# Substitutions in a nanobody modelled against PMI1

The starting design was a 120-residue nanobody (VHH), modelled against a largely β-stranded surface of PLASTID MOVEMENT IMPAIRED 1 (PMI1) from Arabidopsis thaliana. All structures were computed, and whether a substitution strengthened, weakened or preserved binding was likewise judged by computation, with nothing measured.

Target sequence: LVRIGMQKLSCLLSVEVVAAQNLPASMNGLRLGVCVRKKETKDGAVQTMPCRVSQGSADFEETLFIKCHVYYSPANGKGSPAKFEARPFLFYLFAVDAKELEFGRHVVDLSELIQESVEKMNYEGARVRQWDMNWGLSGKAKGGELALKLGFQI

Starting design: EVQLVESGGGLVQPGGSLRLSCAASGFTVSSNYWIGWVRRAPGKGEELVAQISGSGYFWSYANSVAGRFTISADISKNTAYLQMNSLRVEDTAVYYCARESPSESSQDYWGQGTLVTVSS

Modelled complex:
């Protein structure tokens, strides 16, 4: 696991968990959470407080923060761009009191988010990129969606 | 015996700052046990304000306080802190320090609470 020739980039990922919405009426009364964790390990995770579904919505209104590192090979003078090592995170909605329910999983790889951003951050001095996400849910929550805002800072 | 002791509450004017402390004993703040701050205003339910892992690599804030409050932990003192800046009247509440078990999505031990009053 030695990364000879690679450089380390310290990163801050922010996840504003807005709401799970358009949920079927059968889900009213369930307590839901959103978990964000490293795909490689189970002990590198953060999750929202439980939020009860009312009228098809669970309004989390909570922002999660994750500090991590990404390794990369810098760009060379022969036209090869910087190459970032994969850093996948799993995002999923879960039911606190009914853990057998599955609503789908989403993967965000930080290496893909920072490929362009490193170059623009050096130019503009901007340290924050944000993306509005609206992810479709599956299983019992099919037809619903998870609204997030991802933020990334170096 | 698990104990959590809050301090640092008081009366402050809008726009002011306070620093709350939560001294823990009977356990160590770690990846398995986080410290959270929960507040209870008159006539309102409990609201999670902030939480932090013992590693300091994971934390969260309610959107109502994001950008104004900062949670931190000093492992050598087994103490968590909540720095509250740009205080508003709606931040008036009793603030409780709680031990959290993220795997159970619950708080199992609570301090006695410390009153924060924001008023002119």
């Amino acid at each position: 696991l030695v990364r000879i020739g690679m450089q380390k980039l310290s990163c801050l990922l922010s996840v504003e968990v807005v709401a799970a919405q358009n949920l079927p009426a059968s889900m009213n009364g369930l307590r839901l959470g959103v978990c964000v964790r490293k795909k490689e390990t189970k002990d590198g995770a953060v999750q929202t407080m439980p939020c009860r579904v009312s009228q098809g919505s669970a309004d989390f209104e909570e922002t999660l923060f994750i500090k991590c590192h990404v390794y990369y090979s810098p760009a060379n003078g022969k036209g090869s761009p910087a190459k970032f090592e994969a850093r996948p995170f799993l995002f999923y909605l879960f039911a606190v009191d009914a853990k057998e329910l599955e609503f789908g999983r989403h993967v965000v790889d930080l290496s893909e988010l920072i490929q362009e951003s490193v170059e623009k951050m050096n130019y503009e001095g901007a340290r924050v990129r944000q993306w509005d996400m609206n992810w479709g849910l599956s299983g019992k929550a099919k037809g619903g969606e998870l609204a997030l805002k991802l933020g990334f800072q170096i | 015996e698990v104990q959590l002791v809050e301090s640092g509450g008081g009366l402050v004017q809008p726009g002011g700052s306070l620093r709350l402390s939560c001294a823990a004993s009977g356990f160590t703040v770690s990846s398995n046990y986080w410290i959270g701050w929960v507040r209870r205003a008159p006539g309102k339910g409990e609201e999670l304000v902030a939480q932090i892992s013992g590693s300091g690599y994971f934390w969260s804030y309610a959107n109502s306080v994001a950008g104004r409050f900062t949670i931190s932990a000093d492992i050598s003192k087994n103490t968590a802190y909540l720095q509250m800046n740009s205080l508003r009247v709606e931040d008036t509440a009793v603030y409780y320090c709680a031990r959290e078990s993220p795997s159970e999505s619950s708080q199992d031990y609570w301090g006695q609470g410390t009153l924060v009053t924001v008023s002119s």

Numbering ran sequentially along each chain, without an antibody scheme. The binder's CDR2 and the framework after it lay alongside a target strand, with Y57, W59, Y61 and N63 making backbone hydrogen bonds to target K67, F65, T63 and E61, respectively. Binder F58 rested against target G44, A45, V46 and I66, while binder Q51 and S60 hydrogen-bonded to target E62. Nearby, binder W34 met target V46, binder L48 met target M49, and the CDR3 residues P102 and S105 reached target Q47.

## CDR2 and the target strands

The variant with Q to Y at position 51 and F to L at position 58 was annotated as sharply lowering predicted affinity. In the parent sequence, meaning the best design at that point, Q51 had bonded to target E62 and the backbone of target Q47, and F58 had covered the patch around target V46 and I66. The variant could not be placed reliably on the target, so there were no new contacts to interpret. Neither substitution could be blamed alone, and both were dropped.

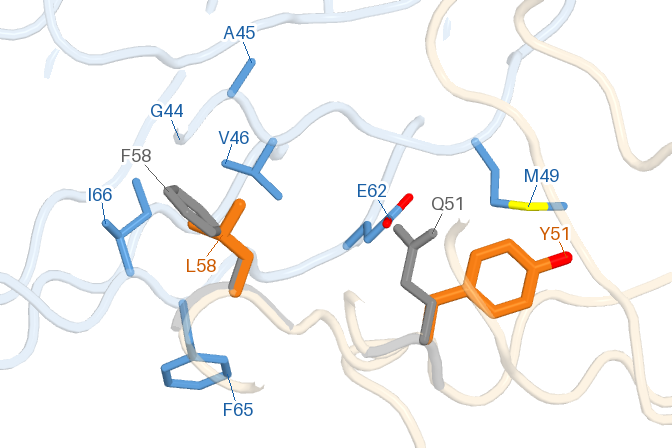
Q to Y at position 51 and F to L at position 58 near target V46, M49, E62 and I66, with old side chains gray, new ones orange and target residues blue. In every panel, a dashed line is a polar contact in that particular model; the text counts only contacts that most of the models share.

The next design evaluated had F to W at position 58 and, in CDR3, S to W at position 105. It was predicted to bind about as strongly as the parent sequence. W58 gained a hydrogen bond to the backbone of target G44 but left target A45. W105 kept serine's bond to target Q47 and spread over target Q47, P50, F94, V96 and K99. Meanwhile, binder W34 lost its packing on target V46, as did binder Y57 on target K67. These losses may have offset the added surface, and the starting design remained the parent.

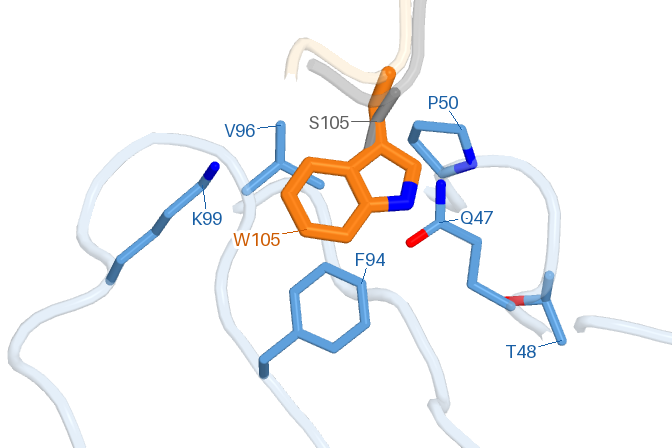
S to W at position 105, with target Q47, P50, F94, V96 and K99.

Should the binder carry F to R at position 58, the prediction ran, its affinity would fall. R58 retained contact with target G44, V46 and I66 and bonded to the backbones of target G44 and K67, but it brought a positive charge close to target K38. Repulsion, along with the loss of the aromatic ring, plausibly outweighed the new bonds. The substitution was not kept.

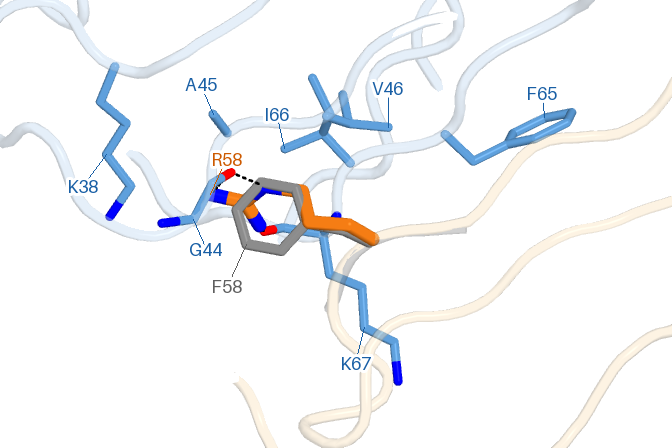
F to R at position 58, with target K38, G44, V46, I66 and K67.

By the model's reckoning, the design with F to Y at position 58 and S to Q at position 105 was a stronger binder than the parent sequence. Y58 preserved phenylalanine's packing on target G44, A45, V46 and I66 and added a hydrogen bond to the G44 backbone. Q105 only grazed target Q47 and P50, where serine had bonded to Q47. A similarly sized ring with a polar tip offered a reasonable explanation, although neither substitution was tested alone. Both were carried forward.

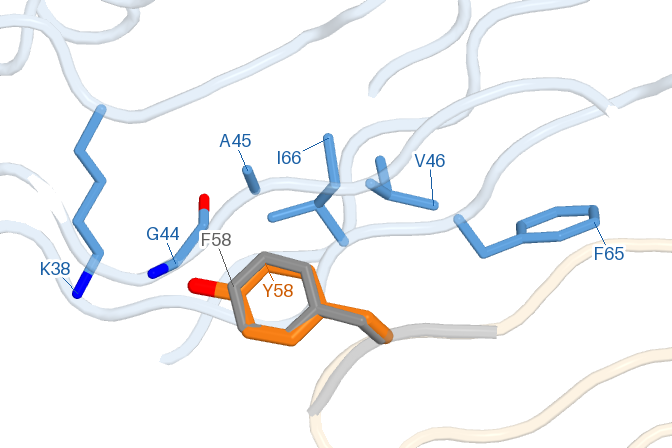
F to Y at position 58, with target G44, A45, V46 and I66.

After Q to S at position 51 and Y to E at position 58, the computed affinity was lower. S51, probably too short to span the gap, lost glutamine's bonds to target Q47 and E62. E58 still bonded to the backbone of target G44 and touched target V46 and I66, but it gave up target A45 and put a charge on a mostly nonpolar patch. Binder N63 also stopped packing against target E16. Either substitution could have caused the decline, and neither was retained.

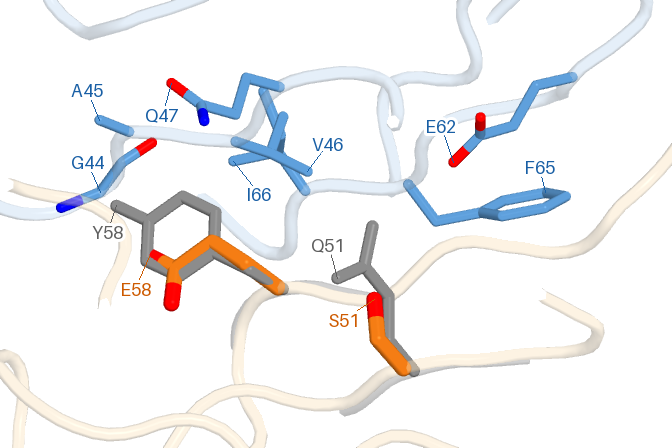
Q to S at position 51 and Y to E at position 58, with target G44, V46, Q47, E62 and I66.

The variant combining Q to R at position 51 with W to F at position 59 was annotated as affinity-enhancing in the model. R51 kept the bond to the backbone of target Q47, leaned on target M49, and replaced a hydrogen bond to target E62 with a salt bridge. F59 did what tryptophan had done, lying against target L12, F65 and K67 and pairing with the F65 backbone. The contacts pointed toward charge complementarity at position 51, though the smaller ring might also have helped. This design became the parent sequence.

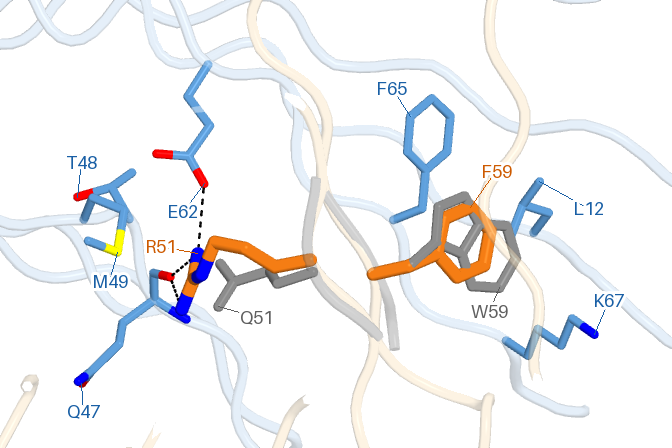
Q to R at position 51 and W to F at position 59, with target L12, Q47, M49, E62, F65 and K67.

Evaluated next were R to Q at position 51 and F to Q at position 59. This binder was predicted to bind far more weakly than the parent sequence, and it was set aside. No trustworthy pose emerged to show what replaced the salt bridge to target E62 or the ring contacts with target L12, F65 and K67. However, an earlier parent had differed from this design only in having tryptophan at position 59. That comparison suggested that losing the aromatic ring accounted for much of the damage.

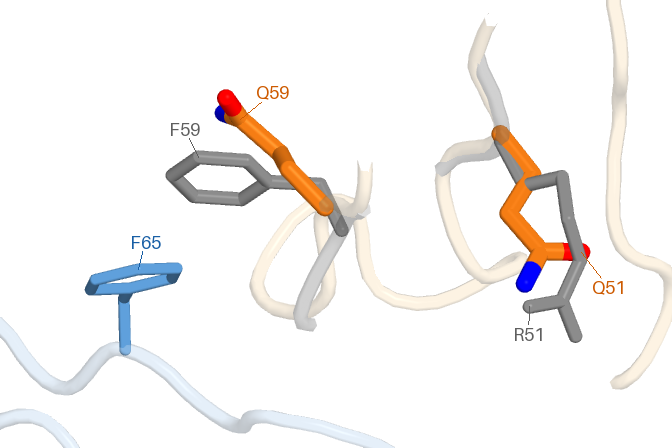
R to Q at position 51 and F to Q at position 59, with the old binder overlaid on the new pose and target F65 drawn.

## CDR1 and CDR3 beside target V46 and Q47

Should the binder carry W to Y at position 34, its affinity was expected to drop. W34 in CDR1 had rested on target V46, whereas Y34 only brushed target A45 and V46. Farther away, binder N63 lost its packing on target E62 and its bond to the backbone of target T63. The larger indole seemed to reach a nonpolar contact that tyrosine could not, and W34 stayed.

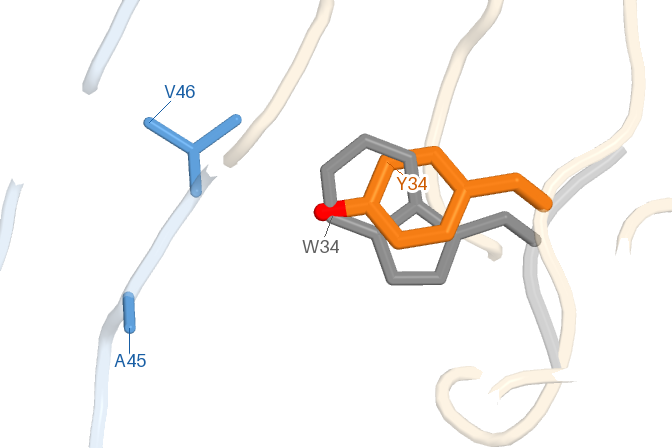
W to Y at position 34, with target A45 and V46.

As the model reckoned it, the variant with P to L at position 102 was about as good a binder as the parent sequence. Both residues made only glancing contact with target Q47, so leucine apparently had little surface to bury. Binder Q107 gained packing on target M49, while binder Q105 lost its packing on target Q47. Proline was retained.

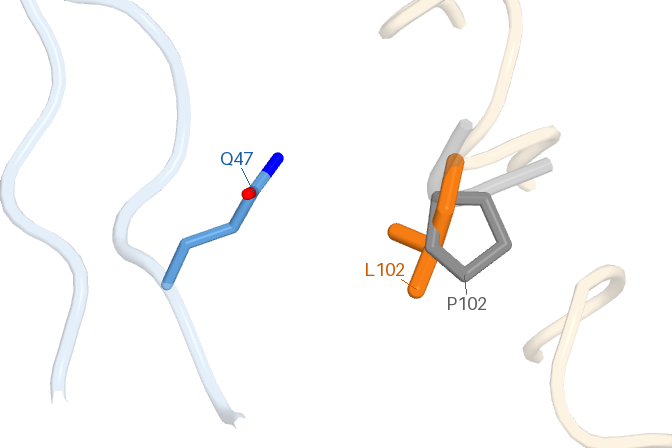
P to L at position 102, with target Q47.

## The surfaces around target K67 and M49

After Y to W at position 57 and Q to F at position 107, predicted affinity was slightly higher. W57 kept tyrosine's backbone bond and packing with target K67 and extended to target C68 and H69. In CDR3, F107 settled against target M49, which glutamine had scarcely reached, and binder Q105 gained contact with target P50. Methionine's flexible, sulfur-bearing side chain generally pairs well with aromatic rings, but this design alone could not apportion the small gain. Both substitutions entered the parent sequence.

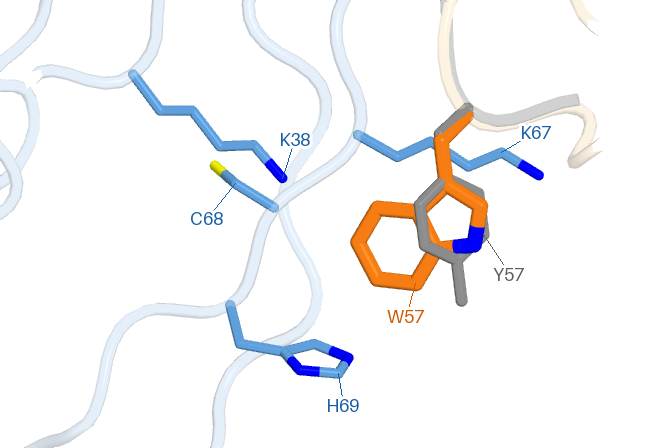
Y to W at position 57, with target K38, K67, C68 and H69.

The variant with E to I at position 100 was annotated as roughly preserving predicted affinity. E100 had been at the fringe of target M49, and I100 made no lasting target contact. Binder N63 gained a bond to the backbone of target E62, but contacts were lost between binder L48 and target E62, binder P102 and target Q47, and binder Q105 and target P50. Making this position nonpolar did not appear sufficient by itself, and the parent was unchanged.

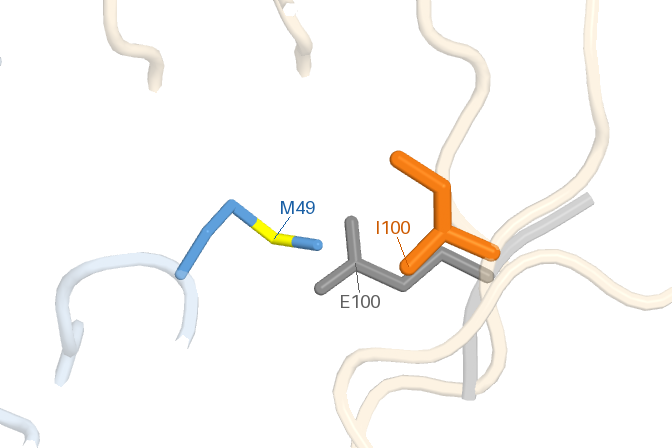
E to I at position 100, with target M49.

When W to D at position 57 was evaluated, the design was computed to bind about as strongly as the parent sequence. D57 kept the backbone bond and packing with target K67 but no longer reached target C68 or H69. Binder N63 lost packing on target E62, and at target Q47 both the bond from binder P102 and the packing from binder Q105 disappeared. The result suggested that tryptophan's extra reach mattered little, which hinted at F107 as the source of the earlier slight gain. W57 remained in the parent.

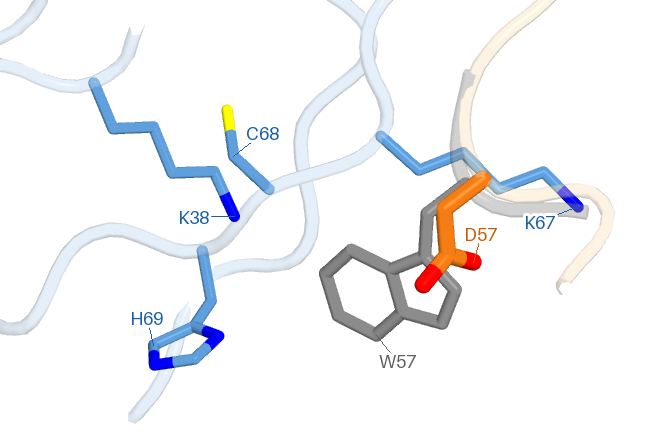
W to D at position 57, with target K38, K67, C68 and H69.

Were the binder to carry E to Y at position 100, the model indicated, its affinity would rise slightly. Y100 lay against target M49, which glutamate had only skimmed. Since isoleucine had also removed the charge without benefit, the gain probably came from a ring long enough to reach the methionine. Y100 was carried forward.

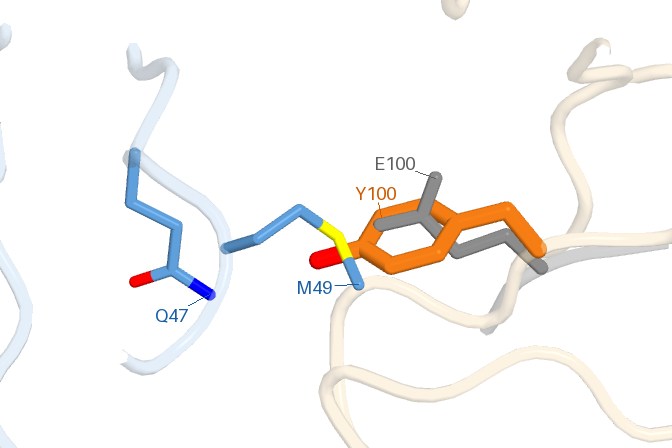
E to Y at position 100, with target Q47 and M49.

By the model's estimate, the design with G to E at position 56 and W to M at position 57 bound about as well as the parent sequence. E56, like glycine, hardly met target K67, despite their opposite charges. M57 held the backbone bond and packing with target K67 while giving up target C68 and H69. Binder N63 gained a bond to the backbone of target E62, binder W34 left target V46, and binder Q105 lost its bond to target Q47. Position 57 again looked tolerant, and neither substitution was adopted.

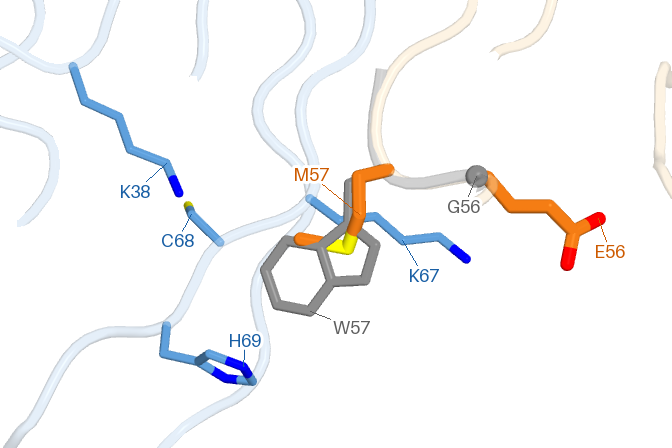
G to E at position 56 and W to M at position 57, with target K38, K67, C68 and H69.

## The whole interface

The best design of the series differed from the start in carrying R51, W57, Y58, F59, Y100, Q105 and F107. It was predicted to bind far better than the starting design, and its interface was modelled with confidence.

Final design: EVQLVESGGGLVQPGGSLRLSCAASGFTVSSNYWIGWVRRAPGKGEELVARISGSGWYFSYANSVAGRFTISADISKNTAYLQMNSLRVEDTAVYYCARYSPSEQSFDYWGQGTLVTVSS

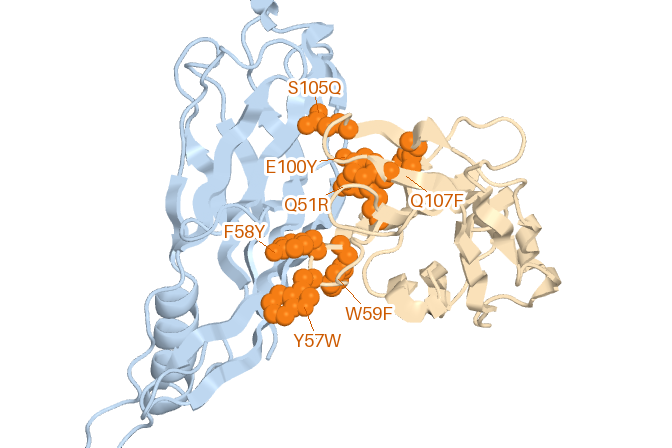
The whole final complex, with the target pale blue, the binder pale orange and the side chains that differ from the start as orange spheres.

The predictions favored a binder that paired its backbone with the target strand from E61 to K67, through binder positions 57, 59, 61 and 63. Position 57 accepted quite different side chains, whereas position 59 appeared to need an aromatic ring against target L12 and F65. At position 58, the better designs carried tyrosine against target G44 and I66, although its hydrogen bond was absent from the final model.

Around that strand, the predictions favored arginine at binder position 51 facing target E62, tryptophan at 34 on target V46 and, more modestly, aromatic rings at 100 and 107 around target M49. Binder Q105 ended up bonded to target Q47, though its own contribution was never isolated. The clearest things to avoid were arginine at 58, near target K38, and the smaller tyrosine at 34. Paired substitutions also argued, less directly, against glutamine at 59, serine or tyrosine at 51, and leucine or glutamate at 58.